Client: The target is an RNA-binding S4 domain-containing protein from Alphaproteobacteria.

Target sequence: MSSDPQEGRAKEKIRVDKWLWQARFVKSRSLAAALASGGHVRVNGAKIAKASHAVGPGDVLTFPQANRIRVVRILAPGTRRGPAPEAQGLYDDLEPAAPGTPQDNVAPIERIEGNARPTKRDRRKLDLDRRRALE

Starting nanobody, numbered sequentially along the chain: QLQLVESGGGLVQAGGSLRLSCTASGFAVRMGWFRQGPGKEREFVASINLSGTYIYYADSVKGRFTISRDNAKNTLYLQMNSLKSEDTAVYYCAADPWPSRPAKGNFDYWGKGTRVTVSS

In silico complex, binder last:
């Protein structure tokens, strides 16, 4: 569509719980609804209270998933819960998983290892702090 | 209100190293360092997202500076190696705690800064 005719139309909006489910961030609609209504989701930085909160292309969502905080920009409302490649096309992932060797977390500790190496993470504590911060 | 407190600034000889710290009073998804040299506008130095998967450096510091964070302590670091007189500036910690945009972000919260002076 060269003229972007869907921009700004009411049909471009979708309930946040349905979108989270369609994008495969949660396994069921009821879990998605609980996440949103439980105060765990932010839209454009603002905490929301209702699972029915409308979201659409351009909105930035922040929410917990497993042991991670996800930050995504919605690209499309979607039409169904499709396979993973289709679901991944519904958003830009603004906080992707670490690739396994963080490029700047590991400053070389050459011959001066005598310095205490900073603890990079207590991953469990971080996830709990993220959830509290989101609430 | 998110509070950011920098530390670790000081006087250092050219070629030397210095490590800056910034303690945040709360959670922030994105954090970064900016600096303002004498008579210059504030400029971007480095930024890091929550997971450390998106890290950005200004060209002038790439290869010499390393940004990192300890999320359990809400602390941001800047390791500065091979310092030059051009690195003399007040260094500011900045945060975008809940991003509303996909880009590097607007940093809405700022510390008061810590001065770094690199002598020849």
């Amino acid at each position: 569509m060269s003229s972007d005719p869907q921009e700004g139309r009411a049909k471009e909006k979708i309930r946040v719980d349905k979108w989270l489910w369609q994008a495969r961030f949660v396994k069921s609609r009821s879990l998605a609804a609980a996440l949103a209504s439980g105060g765990h989701v932010r839209v454009n930085g603002a905490k929301i209270a209702k699972a029915s909160h409308a979201v659409g292309p351009g909105d930035v969502l922040t929410f917990p998933q497993a042991n991670r905080i996800r930050v995504v920009r919605i690209l499309a409302p979607g039409t169904r819960r499709g396979p993973a490649p289709e679901a991944q096309g519904l958003y830009d992932d603004l906080e992707p998983a670490a690739p396994g060797t963080p490029q700047d977390n590991v400053a070389p500790i050459e011959r001066i290892e005598g310095n205490a190496r900073p603890t990079k993470r207590d991953r469990r504590k971080l996830d709990l702090d993220r959830r509290r911060a989101l609430e | 209100q998110l509070q950011l407190v920098e530390s670790g600034g000081g006087l250092v000889q050219a070629g030397g190293s210095l490590r800056l710290s910034c303690t945040a009073s709360g959670f922030a998804v994105r954090m970064g360092w900016f600096r303002q040299g004498p008579g210059k506008e504030r400029e971007f130095v480095a930024s890091i997202n929550l997971s450390g998967t998106y890290i950005y450096y200004a060209d002038s510091v790439k290869g010499r500076f390393t940004i990192s964070r300890d999320n359990a302590k809400n602390t941001l670091y800047l390791q500065m190696n091979s310092l030059k007189s051009e690195d003399t500036a007040v260094y500011y910690c900045a945060a975008d705690p809940w991003p509303s945009r996909p880009a590097k972000g607007n940093f809405d919260y700022w510390g008061k800064g810590t001065r770094v002076t690199v002598s020849s």

Consultant: Every structure and binding outcome here comes from computation rather than experiment.

Client: Would a variant with the binder edits S51->A and W98->R outcompete the starting design, our initial reference?

Consultant: No, it is predicted to lose by a wide margin. In the reference, binder S51 hydrogen-bonds to target E95 and the backbone of target P96, while binder W98 rests against target R42, G45, T62 and L134. The variant has no reliable bound arrangement, and either edit could be responsible.

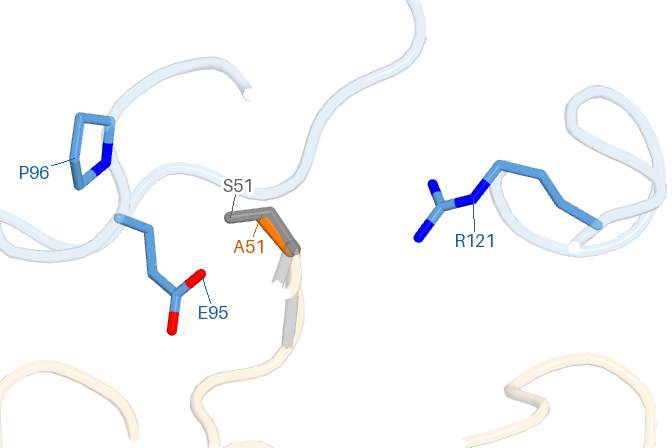
S51->A is shown near target E95, P96 and R121, with the old side chain gray, the new one orange and target residues blue. Dashes in these pictures mark polar contacts in a single prediction; the text goes by what most predictions agree on, which may be fewer bonds.

Client: If we introduce S51->A alone, should we expect the binder to improve?

Consultant: No, expect a steep decline, again without a dependable placement on the target. Alanine could still make the backbone hydrogen bond to target E95, but it lacks serine's hydroxyl. That suggests the hydroxyl's own hydrogen bonding is an important anchor.

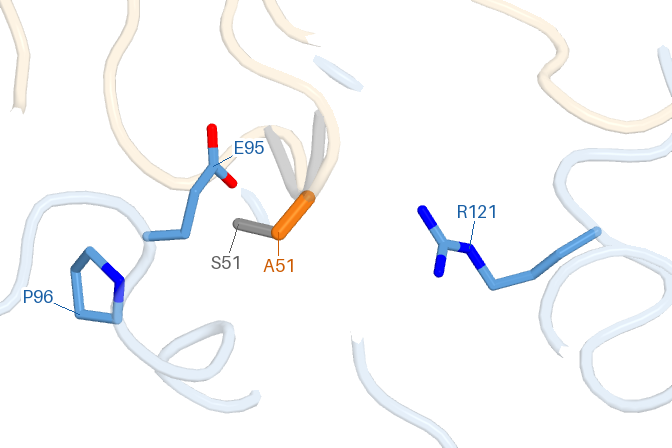
S51->A is overlaid on the reference beside target E95, P96 and R121.

Client: Is it correct to say that the S51->E variant outperforms the reference?

Consultant: No, it is predicted to underperform badly, with no clear binding mode. Glutamate is longer than serine, normally cannot donate a side-chain hydrogen bond, and would bring negative charge close to target E95. Since alanine also fails, the missing hydroxyl is the simplest shared explanation.

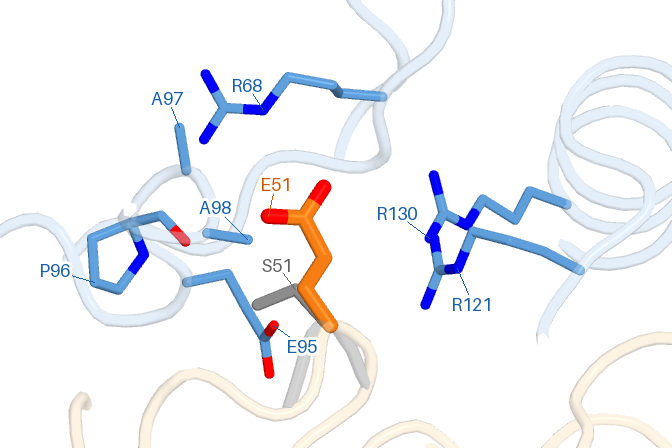
S51->E is overlaid on the reference among target residues including E95, P96, A97 and A98.

Client: Would the variant with L50->W and W98->Y outcompete the reference?

Consultant: No, it is expected to lose heavily. In the reference, binder L50 leans on target I69 and hydrogen-bonds through its backbone to target E95. Tryptophan might crowd that spot, and tyrosine might cover less of the patch beneath binder W98. The variant cannot be placed with confidence, and the two effects cannot be separated.

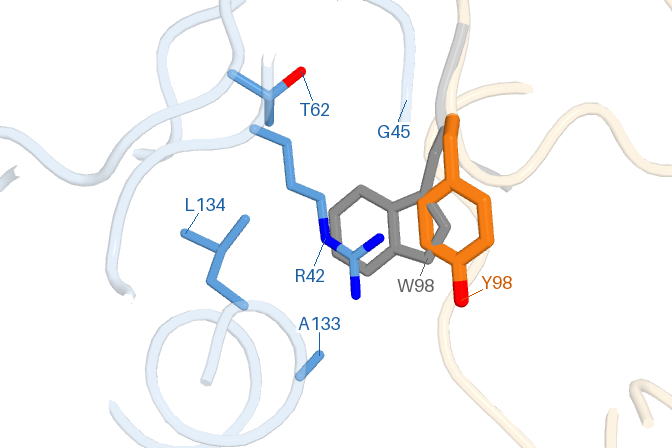
W98->Y is overlaid on the reference beside target R42, G45, T62, A133 and L134.

Client: If we introduce N49->S, should we expect an improvement?

Consultant: No, expect a decline. Binder N49 both touches and hydrogen-bonds to target E95, whereas with serine the binder's position is uncertain. Serine is polar too, but it may be too short to preserve those contacts.

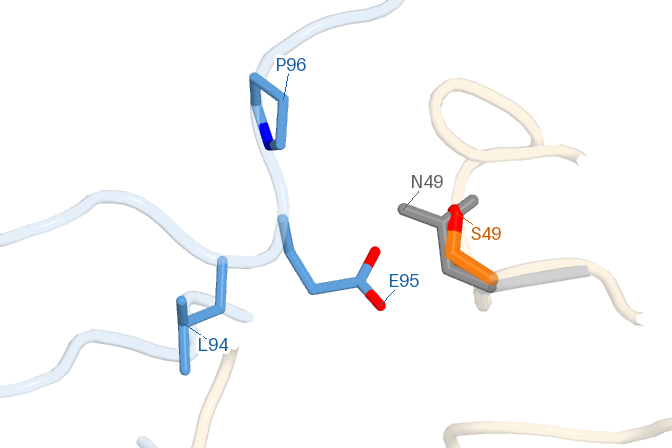
N49->S is overlaid on the reference next to target L94, E95 and P96.

Client: Is it fair to say that the variant with I48->E and P102->V outperforms the reference?

Consultant: No, predicted performance is on par, so the starting design stays the reference. Binder position 48 has no persistent target contact with either residue. Binder P102 lies against target R73 and L94, and valine gives up that packing. Meanwhile the binder shifts, and its R101 gains contact with target N44 and a salt bridge to target D59. The gains and losses may roughly cancel.

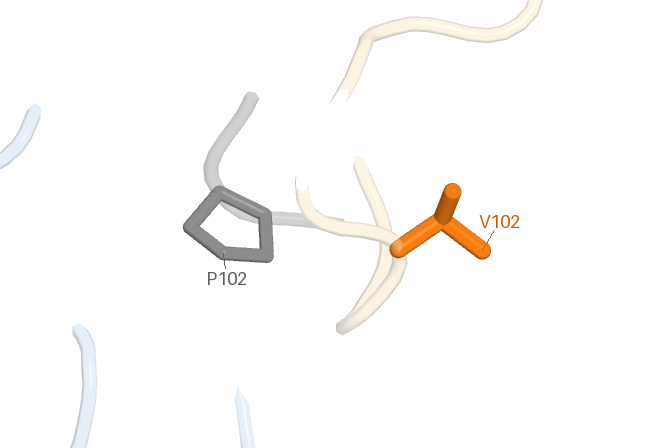
P102->V is shown with no target residue close enough to draw.

Client: Would the W98->Q variant outcompete the reference?

Consultant: No, it is predicted to fall far behind, and no convincing complex emerges. Tryptophan's broad, flat ring system spans target R42, G45, T62 and L134, and a smaller, flexible, polar glutamine probably cannot replace that surface. As a lone edit, this is direct evidence that binder W98 matters to the prediction.

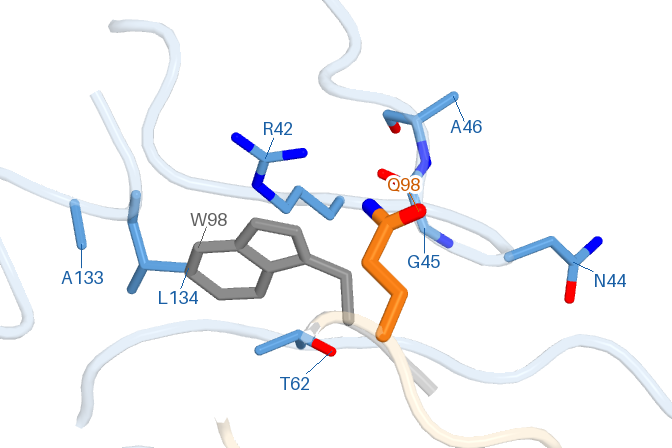
W98->Q is overlaid on the reference among target residues including R42, G45, T62 and L134.

Client: If we introduce T53->N, should we expect the binder to improve?

Consultant: No, expect a large decline. Binder T53 hydrogen-bonds to the backbone of target P96 and nestles against target P96, A97 and A98. With asparagine, no trustworthy arrangement remains. It can form hydrogen bonds, but its different reach and lack of threonine's methyl group may suit this nonpolar stretch of loop poorly.

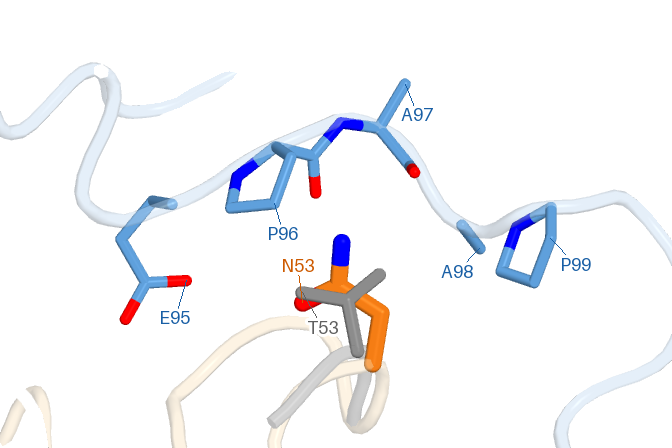
T53->N is overlaid on the reference along target E95 through P99.

Client: Is it correct to say that the variant with L50->R and P102->Y outperforms the reference?

Consultant: Yes, it is predicted to bind better, and it becomes the reference with both edits. Binder R50 keeps the backbone hydrogen bond to target E95 but loses leucine's contact with target I69. Binder Y102 has no lasting contact where proline meets target R73 and L94.

The binder also shifts, bringing its R101 against target N44 and into a salt bridge with target D59, though near the like charge of target K13. Similar gains accompany I48->E with P102->V without a benefit, so the contacts do not fully explain this result, and neither edit can take the credit alone.

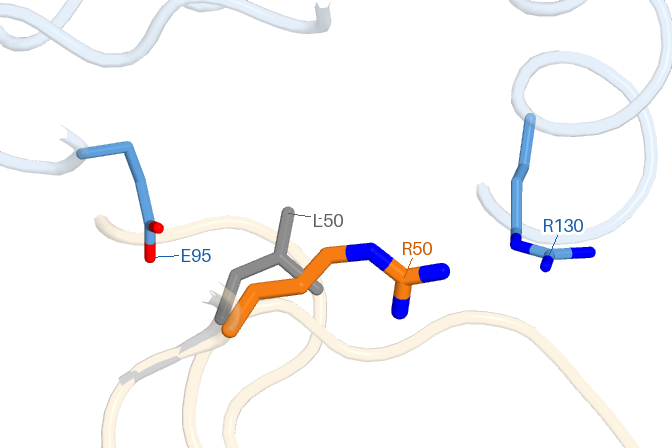
L50->R is shown with target E95 and R130.

Client: Would the variant with R50->P and Y109->H outcompete this reference?

Consultant: No, it is predicted to do far worse, with no well-defined placement. Binder R50 uses its backbone to bond to target E95. Proline has no backbone amide hydrogen and restricts the chain's shape, so it could disrupt that pairing. Binder Y109 makes no stable target contact, but an indirect effect of histidine there cannot be excluded.

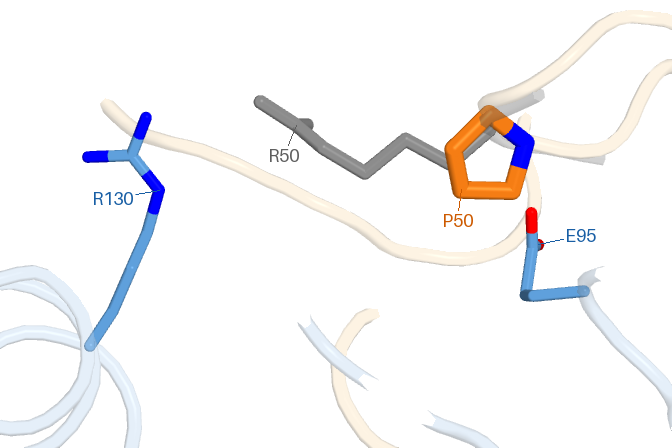
R50->P is overlaid on the reference beside target E95 and R130.

Client: If we introduce D96->N, should we expect an improvement?

Consultant: No, expect a sharp drop. Binder D96 has no sustained contact with the target, yet swapping it for its neutral counterpart leaves the binding mode unresolved. The contacts do not explain this. The charge may help shape the loop that carries binder W98, but that is conjecture.

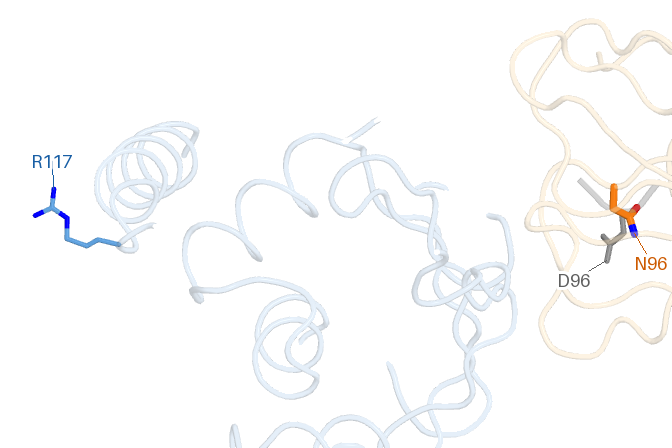
D96->N is shown with target R117.

Client: Is it fair to say that the Y102->Q variant outperforms the reference?

Consultant: Yes, its predicted binding is better, so binder Q102 joins R50 in the new reference. The binder settles differently, but neither tyrosine nor glutamine consistently touches the target, so there is no direct contact to credit. A slimmer, flexible polar side chain may simply let the loop sit more comfortably.

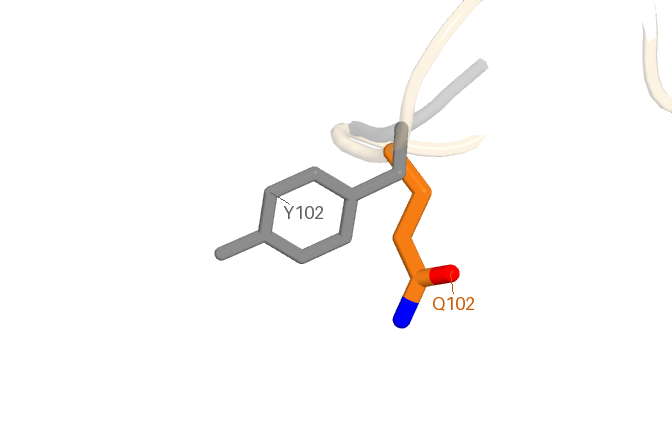
Y102->Q is shown with no target residue near enough to appear.

Client: Would the S100->H variant outcompete that reference?

Consultant: No, it is expected to lose. Binder S100 fits against target N44, while histidine only grazes target N44 and V60 as the binder moves. The larger ring may be unable to sit where serine does, so serine stays.

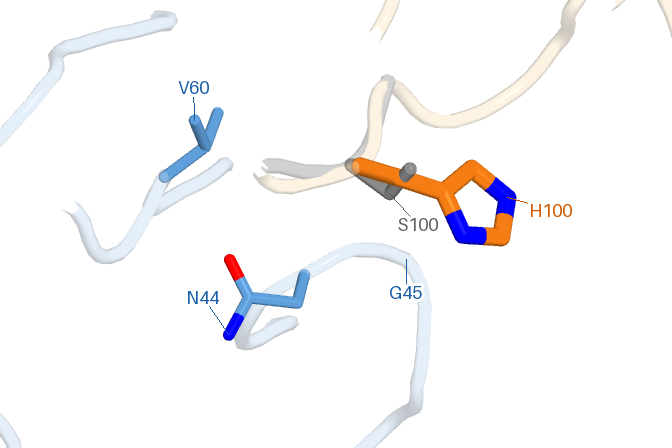
S100->H is shown beside target N44, G45 and V60.

Client: If we introduce P99->G, should we expect the binder to improve?

Consultant: Yes, improvement is expected, and this variant becomes the reference. Binder P99 makes a backbone-to-backbone hydrogen bond with target G45, whereas glycine just brushes target V60, V71 and L94. As the binder repositions, its R101 also loses its contacts with target N44 and the backbone of target P57.

In exchange, binder W98 gains a backbone hydrogen bond to target T62, and binder Q102 comes to rest on target L94. Replacing rigid proline with flexible glycine plausibly lets these neighbors fit better.

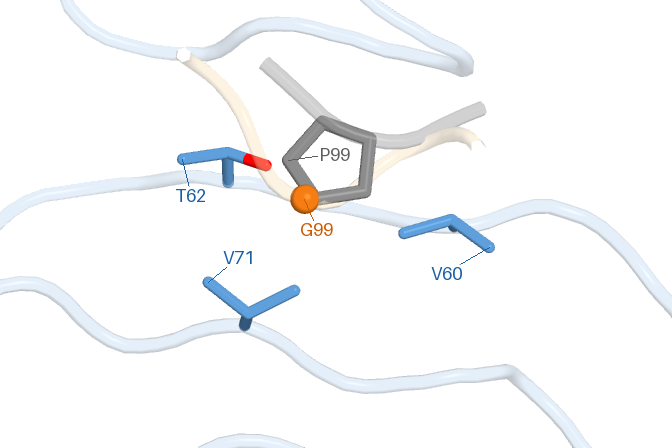
P99->G is shown near target V60, T62 and V71.

Client: Is it correct to say that the variant with R50->Y and W98->Y outperforms the reference?

Consultant: No, it is predicted to underperform severely, so neither edit is kept. In the reference, binder R50 has its backbone bond to target E95, and binder W98 covers target R42, G45, T62, L134 and E135. The variant yields no credible complex. Both variants containing W98->Y fare badly, which casts suspicion on the smaller ring, but both also put an aromatic residue at binder position 50.

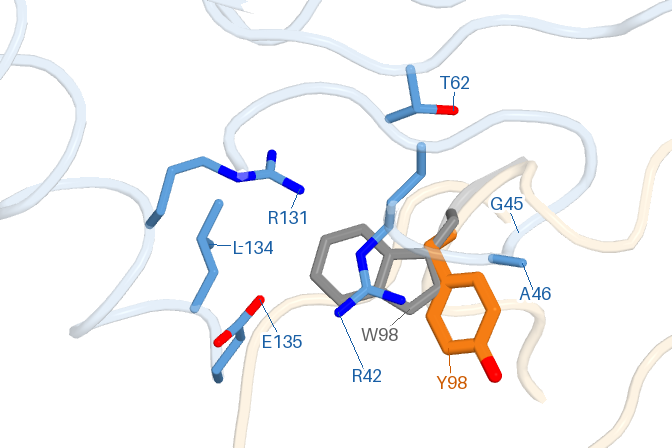
W98->Y is overlaid on the reference among target residues including R42, G45, T62, L134 and E135.

Client: Which design is best overall?

Consultant: The one carrying L50->R, P99->G and P102->Q relative to the start. It is predicted to bind far better than the starting design, with moderate confidence in the modelled interface.

Its sequence: QLQLVESGGGLVQAGGSLRLSCTASGFAVRMGWFRQGPGKEREFVASINRSGTYIYYADSVKGRFTISRDNAKNTLYLQMNSLKSEDTAVYYCAADPWGSRQAKGNFDYWGKGTRVTVSS

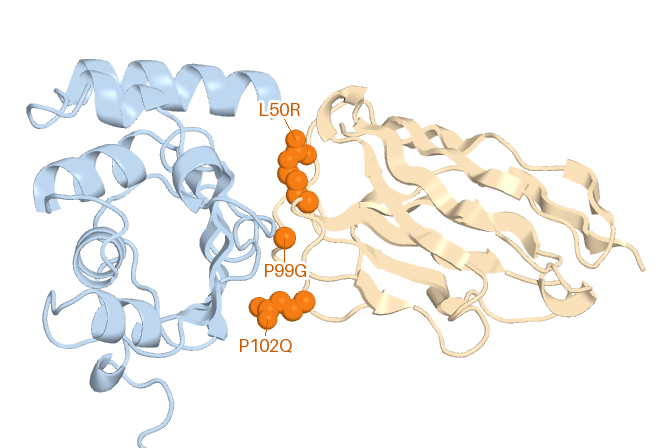
The whole final complex is shown with the target pale blue, the binder pale orange and the side chains that differ from the start as orange spheres.

Client: What does this target want from a binder?

Consultant: The predictions favor two anchors. One grips the target loop around E95. Binder N49, the backbone of R50 and the small hydroxyl-bearing S51 supply hydrogen bonds to target L94, E95 and P96. Binder T53 packs against target P96 and A98, and binder Y54 lies on target L94 and P96 while bonding to the backbone of target D93. Nearby, binder F27 and V29 meet the nonpolar target I69 and V71, though no variant tests binder positions 27, 29 or 54.

The other anchor is binder W98, a large aromatic spread over target R42, G45, T62, L134 and E135. In its loop, the predictions favor aspartate at 96, flexible glycine at 99, small serine at 100 and glutamine at 102, which in the final design touches target V60 and L94 and hydrogen-bonds to target R73.

They argue against removing the binder's hydroxyl at 51, trading tryptophan for glutamine at 98 or putting histidine at 100, and against even the mild-looking N49->S, T53->N and D96->N. Proline or aromatics at binder position 50, and arginine or tyrosine at 98, also look risky, although that evidence comes only from paired edits.